Student: The site on this target, an EthD domain-containing protein from Leotiomycetes, has a single aromatic residue, a phenylalanine on a helix. The target sequence is MPALITLLYPAVEFDLDYYLNSHMKLVQEKWGKSGLRSWSVTKLDPSSGNIAQCSLVWDSVEAFQNAVTSEVGASVMADIANYTKGKPSTIVGEIVGTS
The starting design, an 82-residue minibinder, is NEYEEIRREMEYMFDMMEQLLKQIFKDRKLVERLVEELRKKYPGVPPENLKKEYREMLKDAREILKRAREIEKERRRRRRNQ

This is the structural model for those sequences.
């Protein structure tokens, strides 16, 4: 089953330009052949407590598990410090219906 | 500093492990126990070993998830054979 991984970035220091132009490029480079299907980045009203959301669609939860626990995935995790000082909240789920 | 960044990365991975294990197991106390055992094994001290600890933690995380999936597949097989 396809998976949706949702990352919510708190409304603290967040460099959206770096995120879109550098971080997501790194994500595509490192995980694009490991089961990542698509991504989207949403700018949020910071009064909600979060300023950005990333939605990642993966082939499966297992594909994401393998990618995020790999040494290749460590470079993606290390890049977080370059665009935010906040700790993202991560939500993992299976996609059980689409339009 | 590099030490603080790696500790943050490890904390992200502990939170991620909780979310991933919740996709496999309904028993929330079991999930909490597994994540806590992983946290105790990799306390992040002394800081000079932290890169090595992170690599070892990733290997353990991968193995824990693999075994968790095997256990859940066997539980589903037994339930279907009732």
How do they meet?

Tutor: Both the complexes and the binding outcomes here are computed, not measured. That phenylalanine is target F64, and it meets M16 and L20 on the binder's first helix. The same helix reaches target M77, A81, K87 and V92, while the binder's third helix lies along target E62, Q65, N66 and T69. Each candidate is compared with the parent sequence, the best design so far.

Student: What happens with E11G and M13L? Both are in the first helix, where E11 grazes target K87 and M13 grazes target V68, T69 and M77.

Tutor: The candidate scores far below the parent sequence. Neither new residue keeps a steady contact, and binder E5 loses target A81. Glycine may loosen the helix, but the contacts explain little.

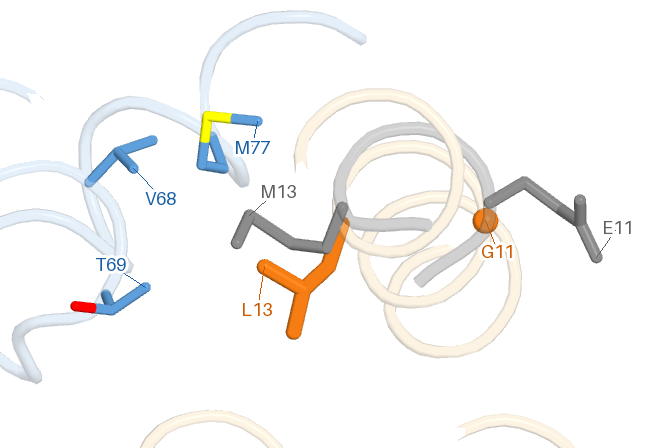
M13L and E11G near target V68, T69 and M77, with old side chains gray, new ones orange and target residues blue. Throughout, dashed lines are the polar contacts of just the one model drawn; the description keeps to bonds found in a majority of the models.

Student: And M16Q with R62L? M16 rests on target F64, V68 and T90. R62, in the third helix, lies against target N66 and T69 and hydrogen-bonds to the N66 backbone.

Tutor: Predicted binding is greatly reduced, and no reliable complex emerges. Glutamine brings a polar amide to a greasy patch, and leucine cannot make arginine's hydrogen bond, so either could be responsible.

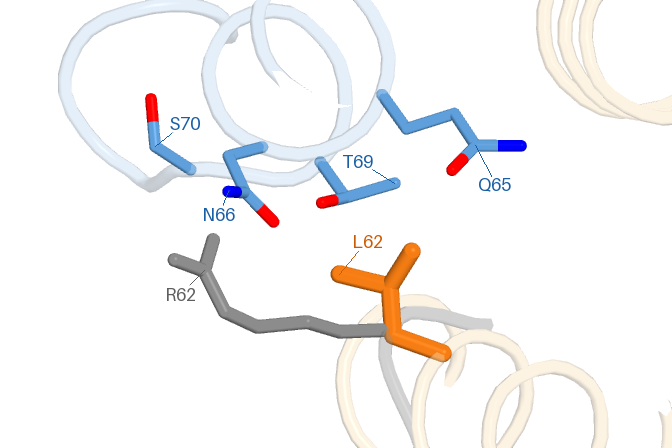
R62L, laid onto the parent's pose, beside target Q65, N66, T69 and S70.

Student: What about L20T with R62K? L20 sits against target F64, Q65 and V92, and R62 against target N66 and T69.

Tutor: This is a much poorer predicted binder. T20 keeps only target Q65, K62 keeps only target T69, and binder Y12 loses target M77. Threonine probably covers too little of the hydrophobic patch, and lysine preserves the charge without the backbone bond.

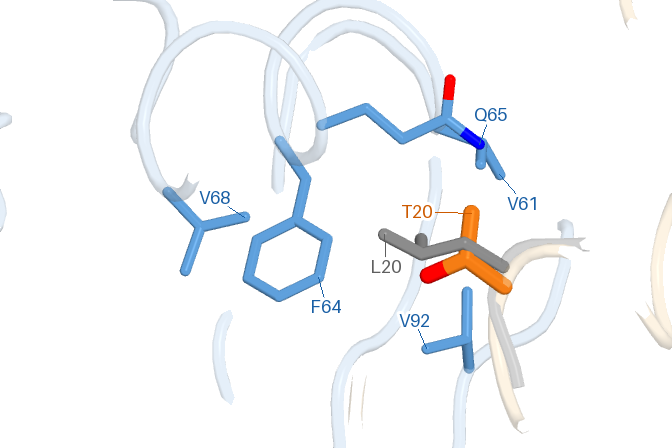
L20T with target V61, F64, Q65, V68 and V92.

Student: Suppose the changes are L20I, at that same patch, and L58F, where the third helix rests on target T69.

Tutor: The predicted effect is strongly negative. The pose shifts: F58 spreads over target T69, S70, E71 and A74, while I20 touches only target V68. Binder Q19 gains hydrogen bonds, but M16 and position 20 both leave target F64, which may matter more.

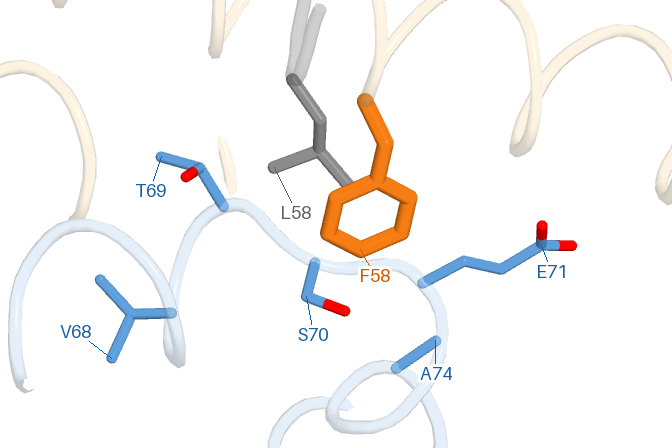
L58F with target V68, T69, S70, E71 and A74.

Student: How does L58F fare alongside R62K? Both original residues touch target T69, and R62 also holds target N66.

Tutor: It underperforms badly in silico, with no dependable pose. A bulky ring and the loss of arginine's branched hydrogen-bonding tip may together unsettle the third helix's fit.

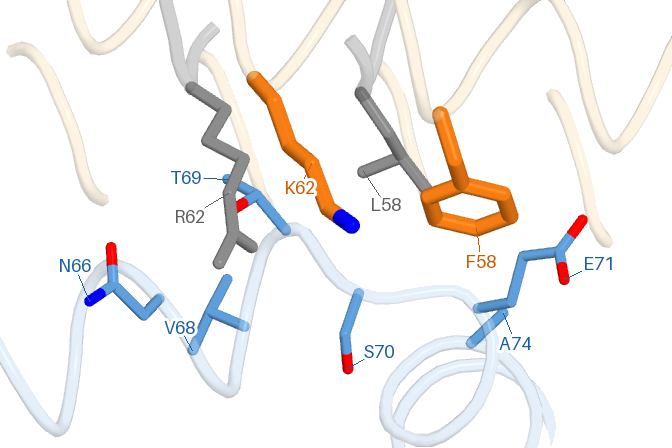
L58F and R62K near target N66, V68, T69, S70, E71 and A74.

Student: Take Q19I and L20K. Q19 only brushes the target strand at T90, I91 and V92, beside L20 on the F64 patch.

Tutor: That candidate scores far below the parent, and its placement is uncertain. Burying a charged lysine against target F64 and V92 is a plausible cost, though Q19I may contribute.

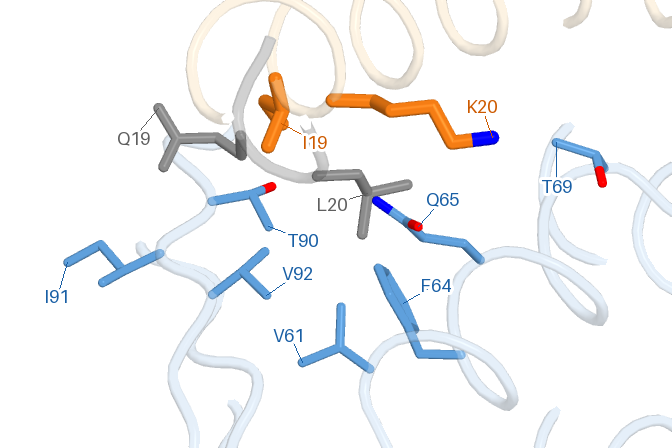
L20K and Q19I near target V61, F64, Q65, T69 and the T90–V92 strand.

Student: What of E11Q with Y54I? E11 is barely in reach of target K87, and Y54, in the third helix, of target A74 and M77.

Tutor: Predicted binding drops sharply, and the binder finds no convincing position. Such faint original contacts do not explain the result.

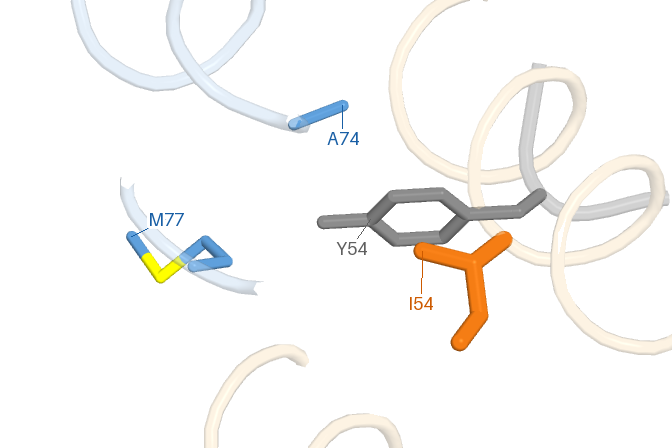
Y54I beside target A74 and M77.

Student: Next come E11P, at that marginal K87 contact, and Y12A. Y12 lies against target M77, I80, K87 and P88 and hydrogen-bonds to the G86 backbone.

Tutor: The predicted effect is negative. The pose moves, P11 has no steady partner, A12 retains only target M77, and binder M16 leaves target F64. Alanine presumably cannot fill the space between the target's helix and loop, and proline may also distort the binder's helix.

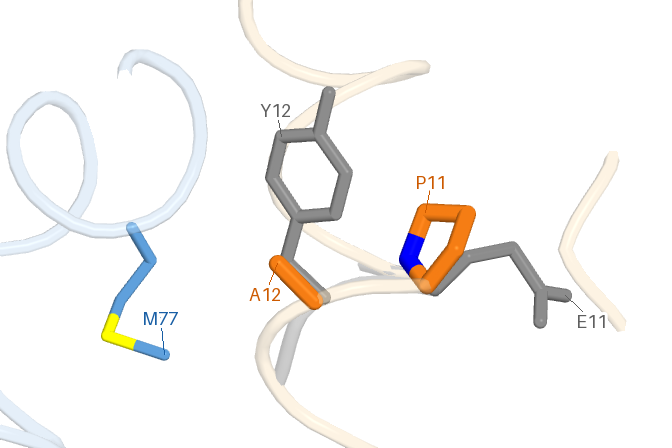
Y12A and E11P with target M77, the old binder laid onto the new pose.

Student: And L20V with R62D, again at the target's F64 patch and its N66–T69 stretch?

Tutor: It is a poorer predicted binder. V20 keeps target F64 and Q65 but loses V92. D62 hydrogen-bonds to target T69 but gives up N66. Both side chains may simply be too short to span their original partners.

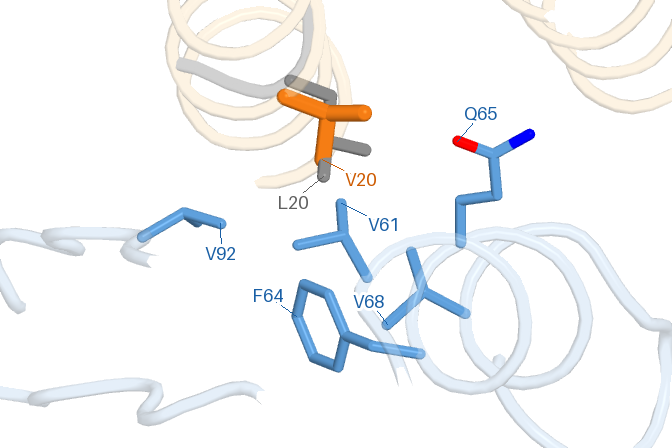
L20V with target V61, F64, Q65, V68 and V92.

Student: What do E11R and Q19E do? The old residues skim target K87 and the T90–V92 strand, respectively.

Tutor: They score far below the parent, with no trustworthy pose. Arginine might repel target K87, and glutamate might be costly to bury by the strand, but neither idea can be checked against contacts.

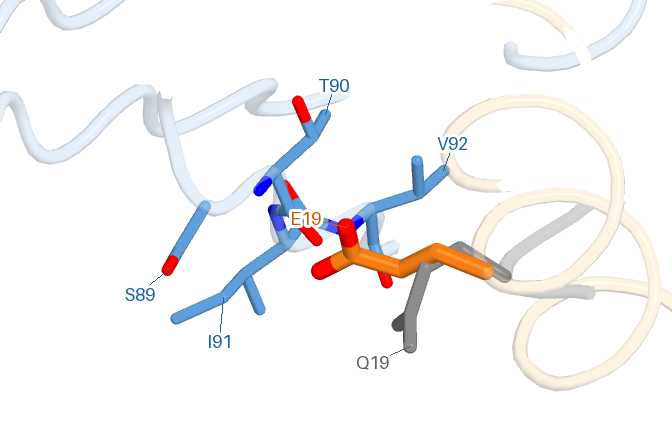
Q19E, laid onto the parent's pose, beside target S89, T90, I91 and V92.

Student: Consider M16V and K51E. M16 covers target F64, V68 and T90, while K51, in the third helix, has no steady target contact.

Tutor: Predicted binding is improved, and this becomes the parent sequence. V16 keeps the same partners, and E51 still has none. Binder M13 gains target M77, while L58 loses target T69. A compact hydrophobic side chain may seat the helix better, though the charge reversal could also help.

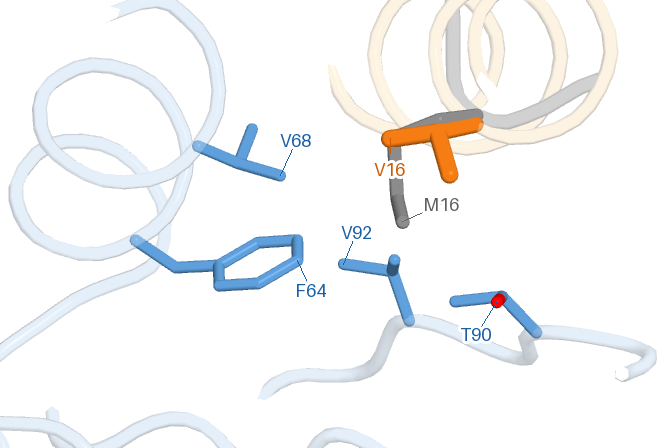
M16V with target F64, V68, T90 and V92.

Student: On that parent, how about E9I and E11F? E9 lies against target M77 and A78, and E11 just reaches target K87.

Tutor: The candidate underperforms in silico. I9 keeps the same partners, F11 has no steady one, and binder R62 moves its backbone hydrogen bond from target N66 to T69. The added hydrophobic surface apparently finds nothing new to cover.

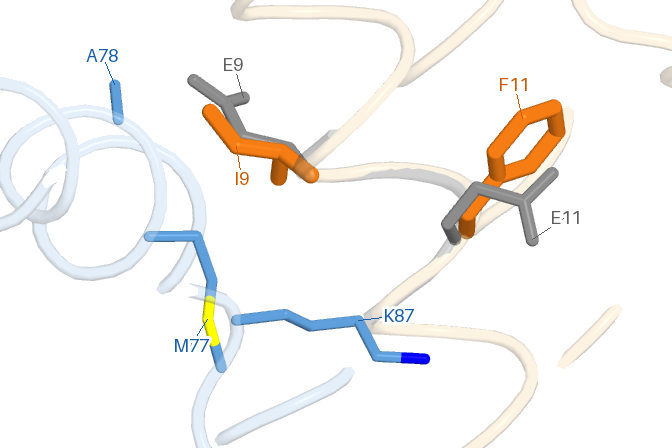
E9I and E11F near target M77, A78 and K87.

Student: And R8K with A61S? In this parent R8 lightly touches target A81 and the T84–G86 loop, and A61, in the third helix, lightly touches target T69.

Tutor: The predicted effect is large and negative, leaving the pose unresolved. Serine might weaken the helix, but these slight contacts offer no clear explanation.

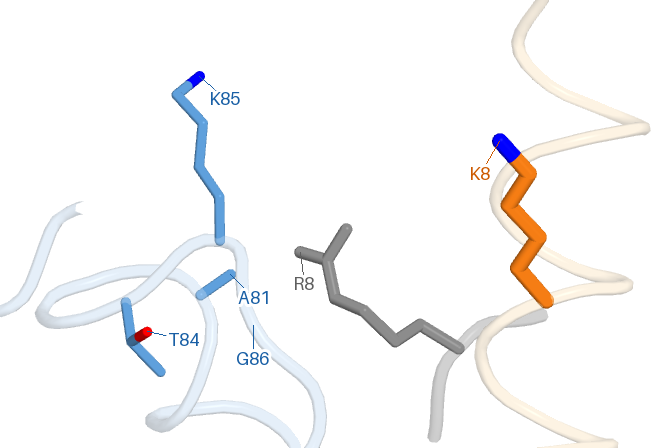
R8K, laid onto the parent's pose, near target A81, T84, K85 and G86.

Student: What about Q19Y and L20N? Q19 now rests on target V92, and L20 on target F64, Q65 and V92.

Tutor: This is a far poorer predicted binder, without a credible pose. Asparagine is probably too polar for the patch. Every replacement of L20 so far has lost, although always with a second change.

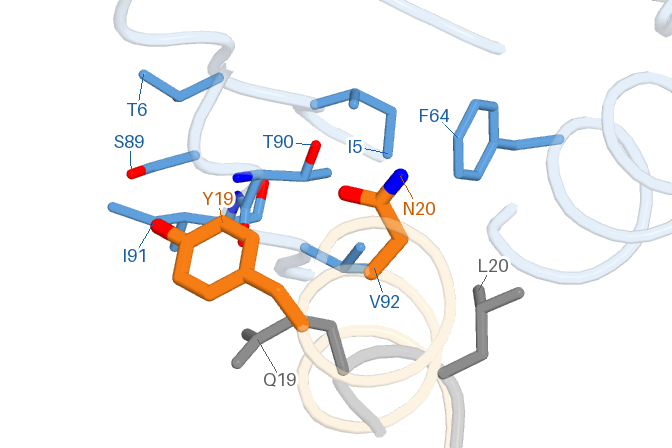
L20N and Q19Y, laid onto the parent's pose, near target I5, T6, F64 and S89–V92.

Student: Further along the first helix are Q23F and I24Y. Q23 touches target V61 and V92 and hydrogen-bonds to the V92 backbone, while I24 grazes target Q65.

Tutor: The pair outperforms the parent in silico and is carried forward. F23 gives up the hydrogen bond but lies across target V61, V92, G93 and E94. Y24 leans on target Q65 and hydrogen-bonds to it, and binder R76 gains a salt bridge to target E94. The rings likely extend the buried surface, though their contributions cannot be separated.

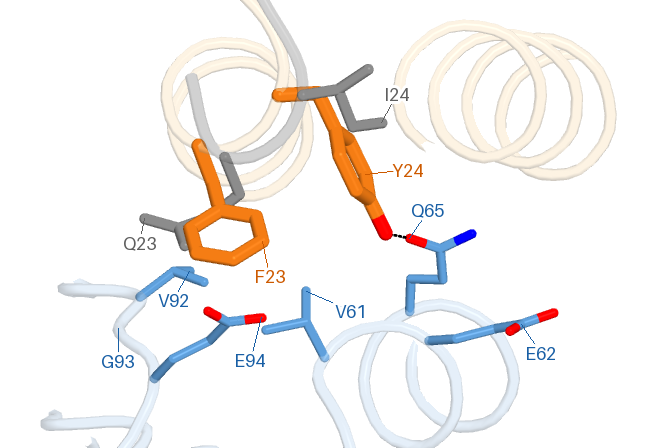
Q23F and I24Y with target V61, E62, Q65, V92, G93 and E94.

Student: Then what do Y24S and R62L do? Y24 holds target Q65, and R62 hydrogen-bonds to target T69 and the N66 backbone.

Tutor: Predicted binding is reduced. S24 has no steady contact, L62 only brushes its old partners, and binder L65 loses a backbone hydrogen bond to target Q65. Serine seems too short, and leucine lacks the polar tip, to serve this face of the target helix.

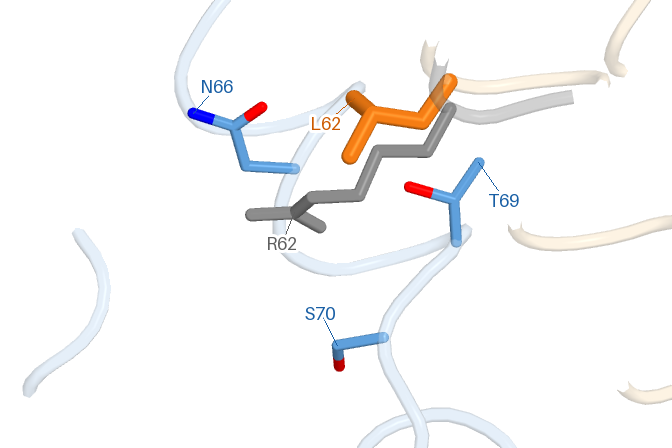
R62L beside target N66, T69 and S70.

Student: How about R8Q and Y54H? R8 skims target A81, T84 and K85, and Y54 skims target A74 and M77.

Tutor: Predicted binding is essentially unchanged, so the parent stays. Q8 grazes target A81, H54 has no steady contact, and binder R62 trades target N66 for the T69 backbone. Neither replaced residue seems to carry much in this parent.

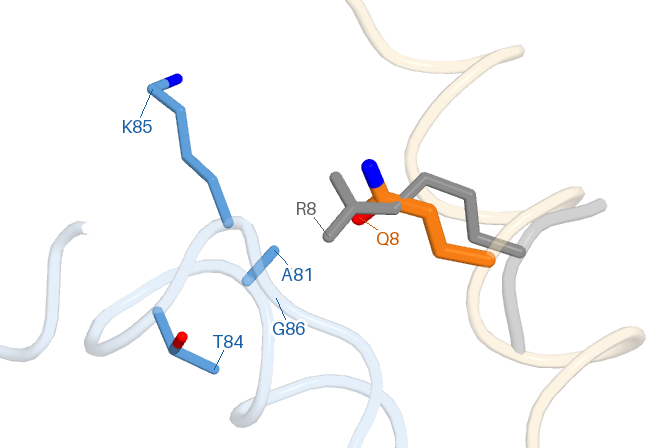
R8Q near target A81, T84, K85 and G86.

Student: And E5K with E9G, early in the first helix? E5 has no steady contact now, while E9 rests on target M77 and A78.

Tutor: This candidate scores above the parent and replaces it. K5 lies along target A78 and A81 and hydrogen-bonds to N82, while G9 barely reaches target M77. Binder R8 settles onto target A81 and K85 and bonds to the T84 backbone, though V16 loses target V68. Removing the side chain at 9 may let the helix approach, with lysine supplying reach, but neither change is isolated.

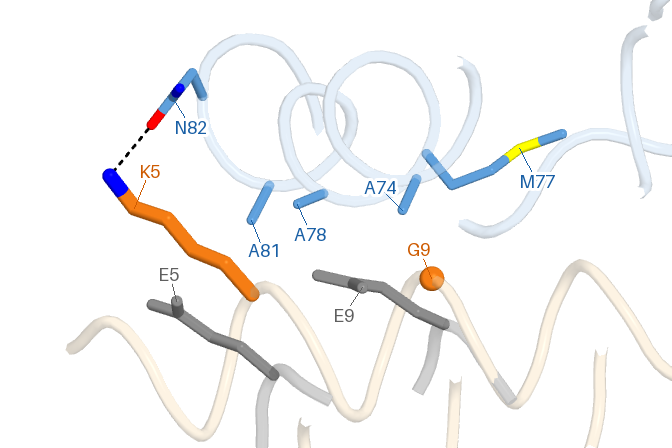
E5K and E9G with target A74, M77, A78, A81 and N82.

Student: What follows from R8L and L58P? R8 now contacts target A81 and K85 and hydrogen-bonds to the T84 and G86 backbone, and L58 touches target T69.

Tutor: The predicted effect is negative. L8 meets target I80, A81 and K87 but cannot make those bonds. P58 keeps target T69, while binder K5 loses target A78 and R55 loses its packing on target E71. The missing bonds, or proline straining the third helix, could account for it.

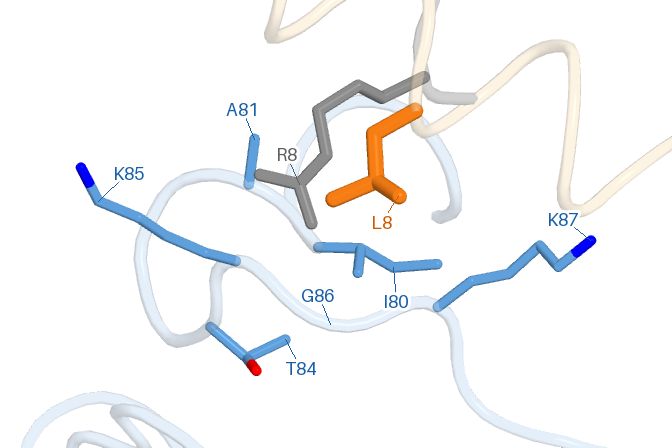
R8L with target I80, A81, T84, K85, G86 and K87.

Student: Which design comes out best overall?

Tutor: The one carrying E5K, E9G, M16V, Q23F, I24Y and K51E. It is a far better predicted binder than the start, with a confidently modelled interface. Its sequence is NEYEKIRRGMEYMFDVMEQLLKFYFKDRKLVERLVEELRKKYPGVPPENLEKEYREMLKDAREILKRAREIEKERRRRRRNQ

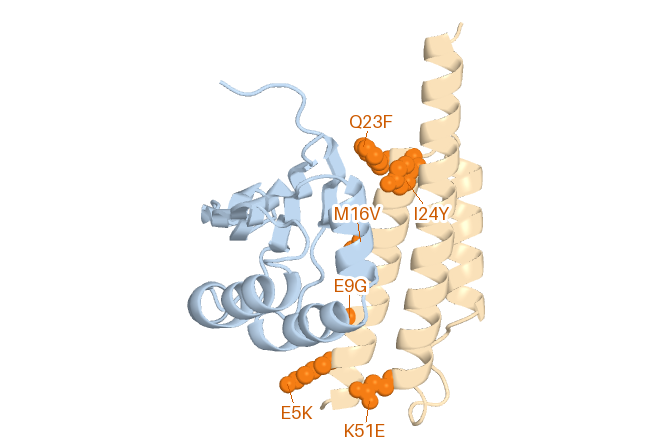
The whole final complex, target pale blue and binder pale orange, with side chains that differ from the start as orange spheres.

Student: So what does this target want from a binder?

Tutor: The changes all come in pairs, so preferences at single positions are inferences. The predictions favor a hydrophobic center on target F64 and V92, with compact valine at binder position 16 and leucine at 20. Beside it they favor aromatic rings, F23 over target V61 and V92, and Y24 bonding to target Q65.

Toward the target's loop, they favor a large aromatic at 12 between target M77 and P88, a minimal residue at 9, and long side chains that donate hydrogen bonds, K5 to target N82 and R8 to the loop backbone. On the third helix, they favor leucine at 58 and arginine at 62 against target T69 and N66. Salt bridges edge the modelled interface, joining binder D15, R55, R69 and R76 to target K87, E71, E62 and E94, respectively.

They disfavor polar residues at 16 or 20, branched substitutes for L20, shrinking Y12 or Y24, replacing R62, and prolines within the helices. E11 also appears worth keeping, since every candidate that alters it scores lower, although it hardly touches the target.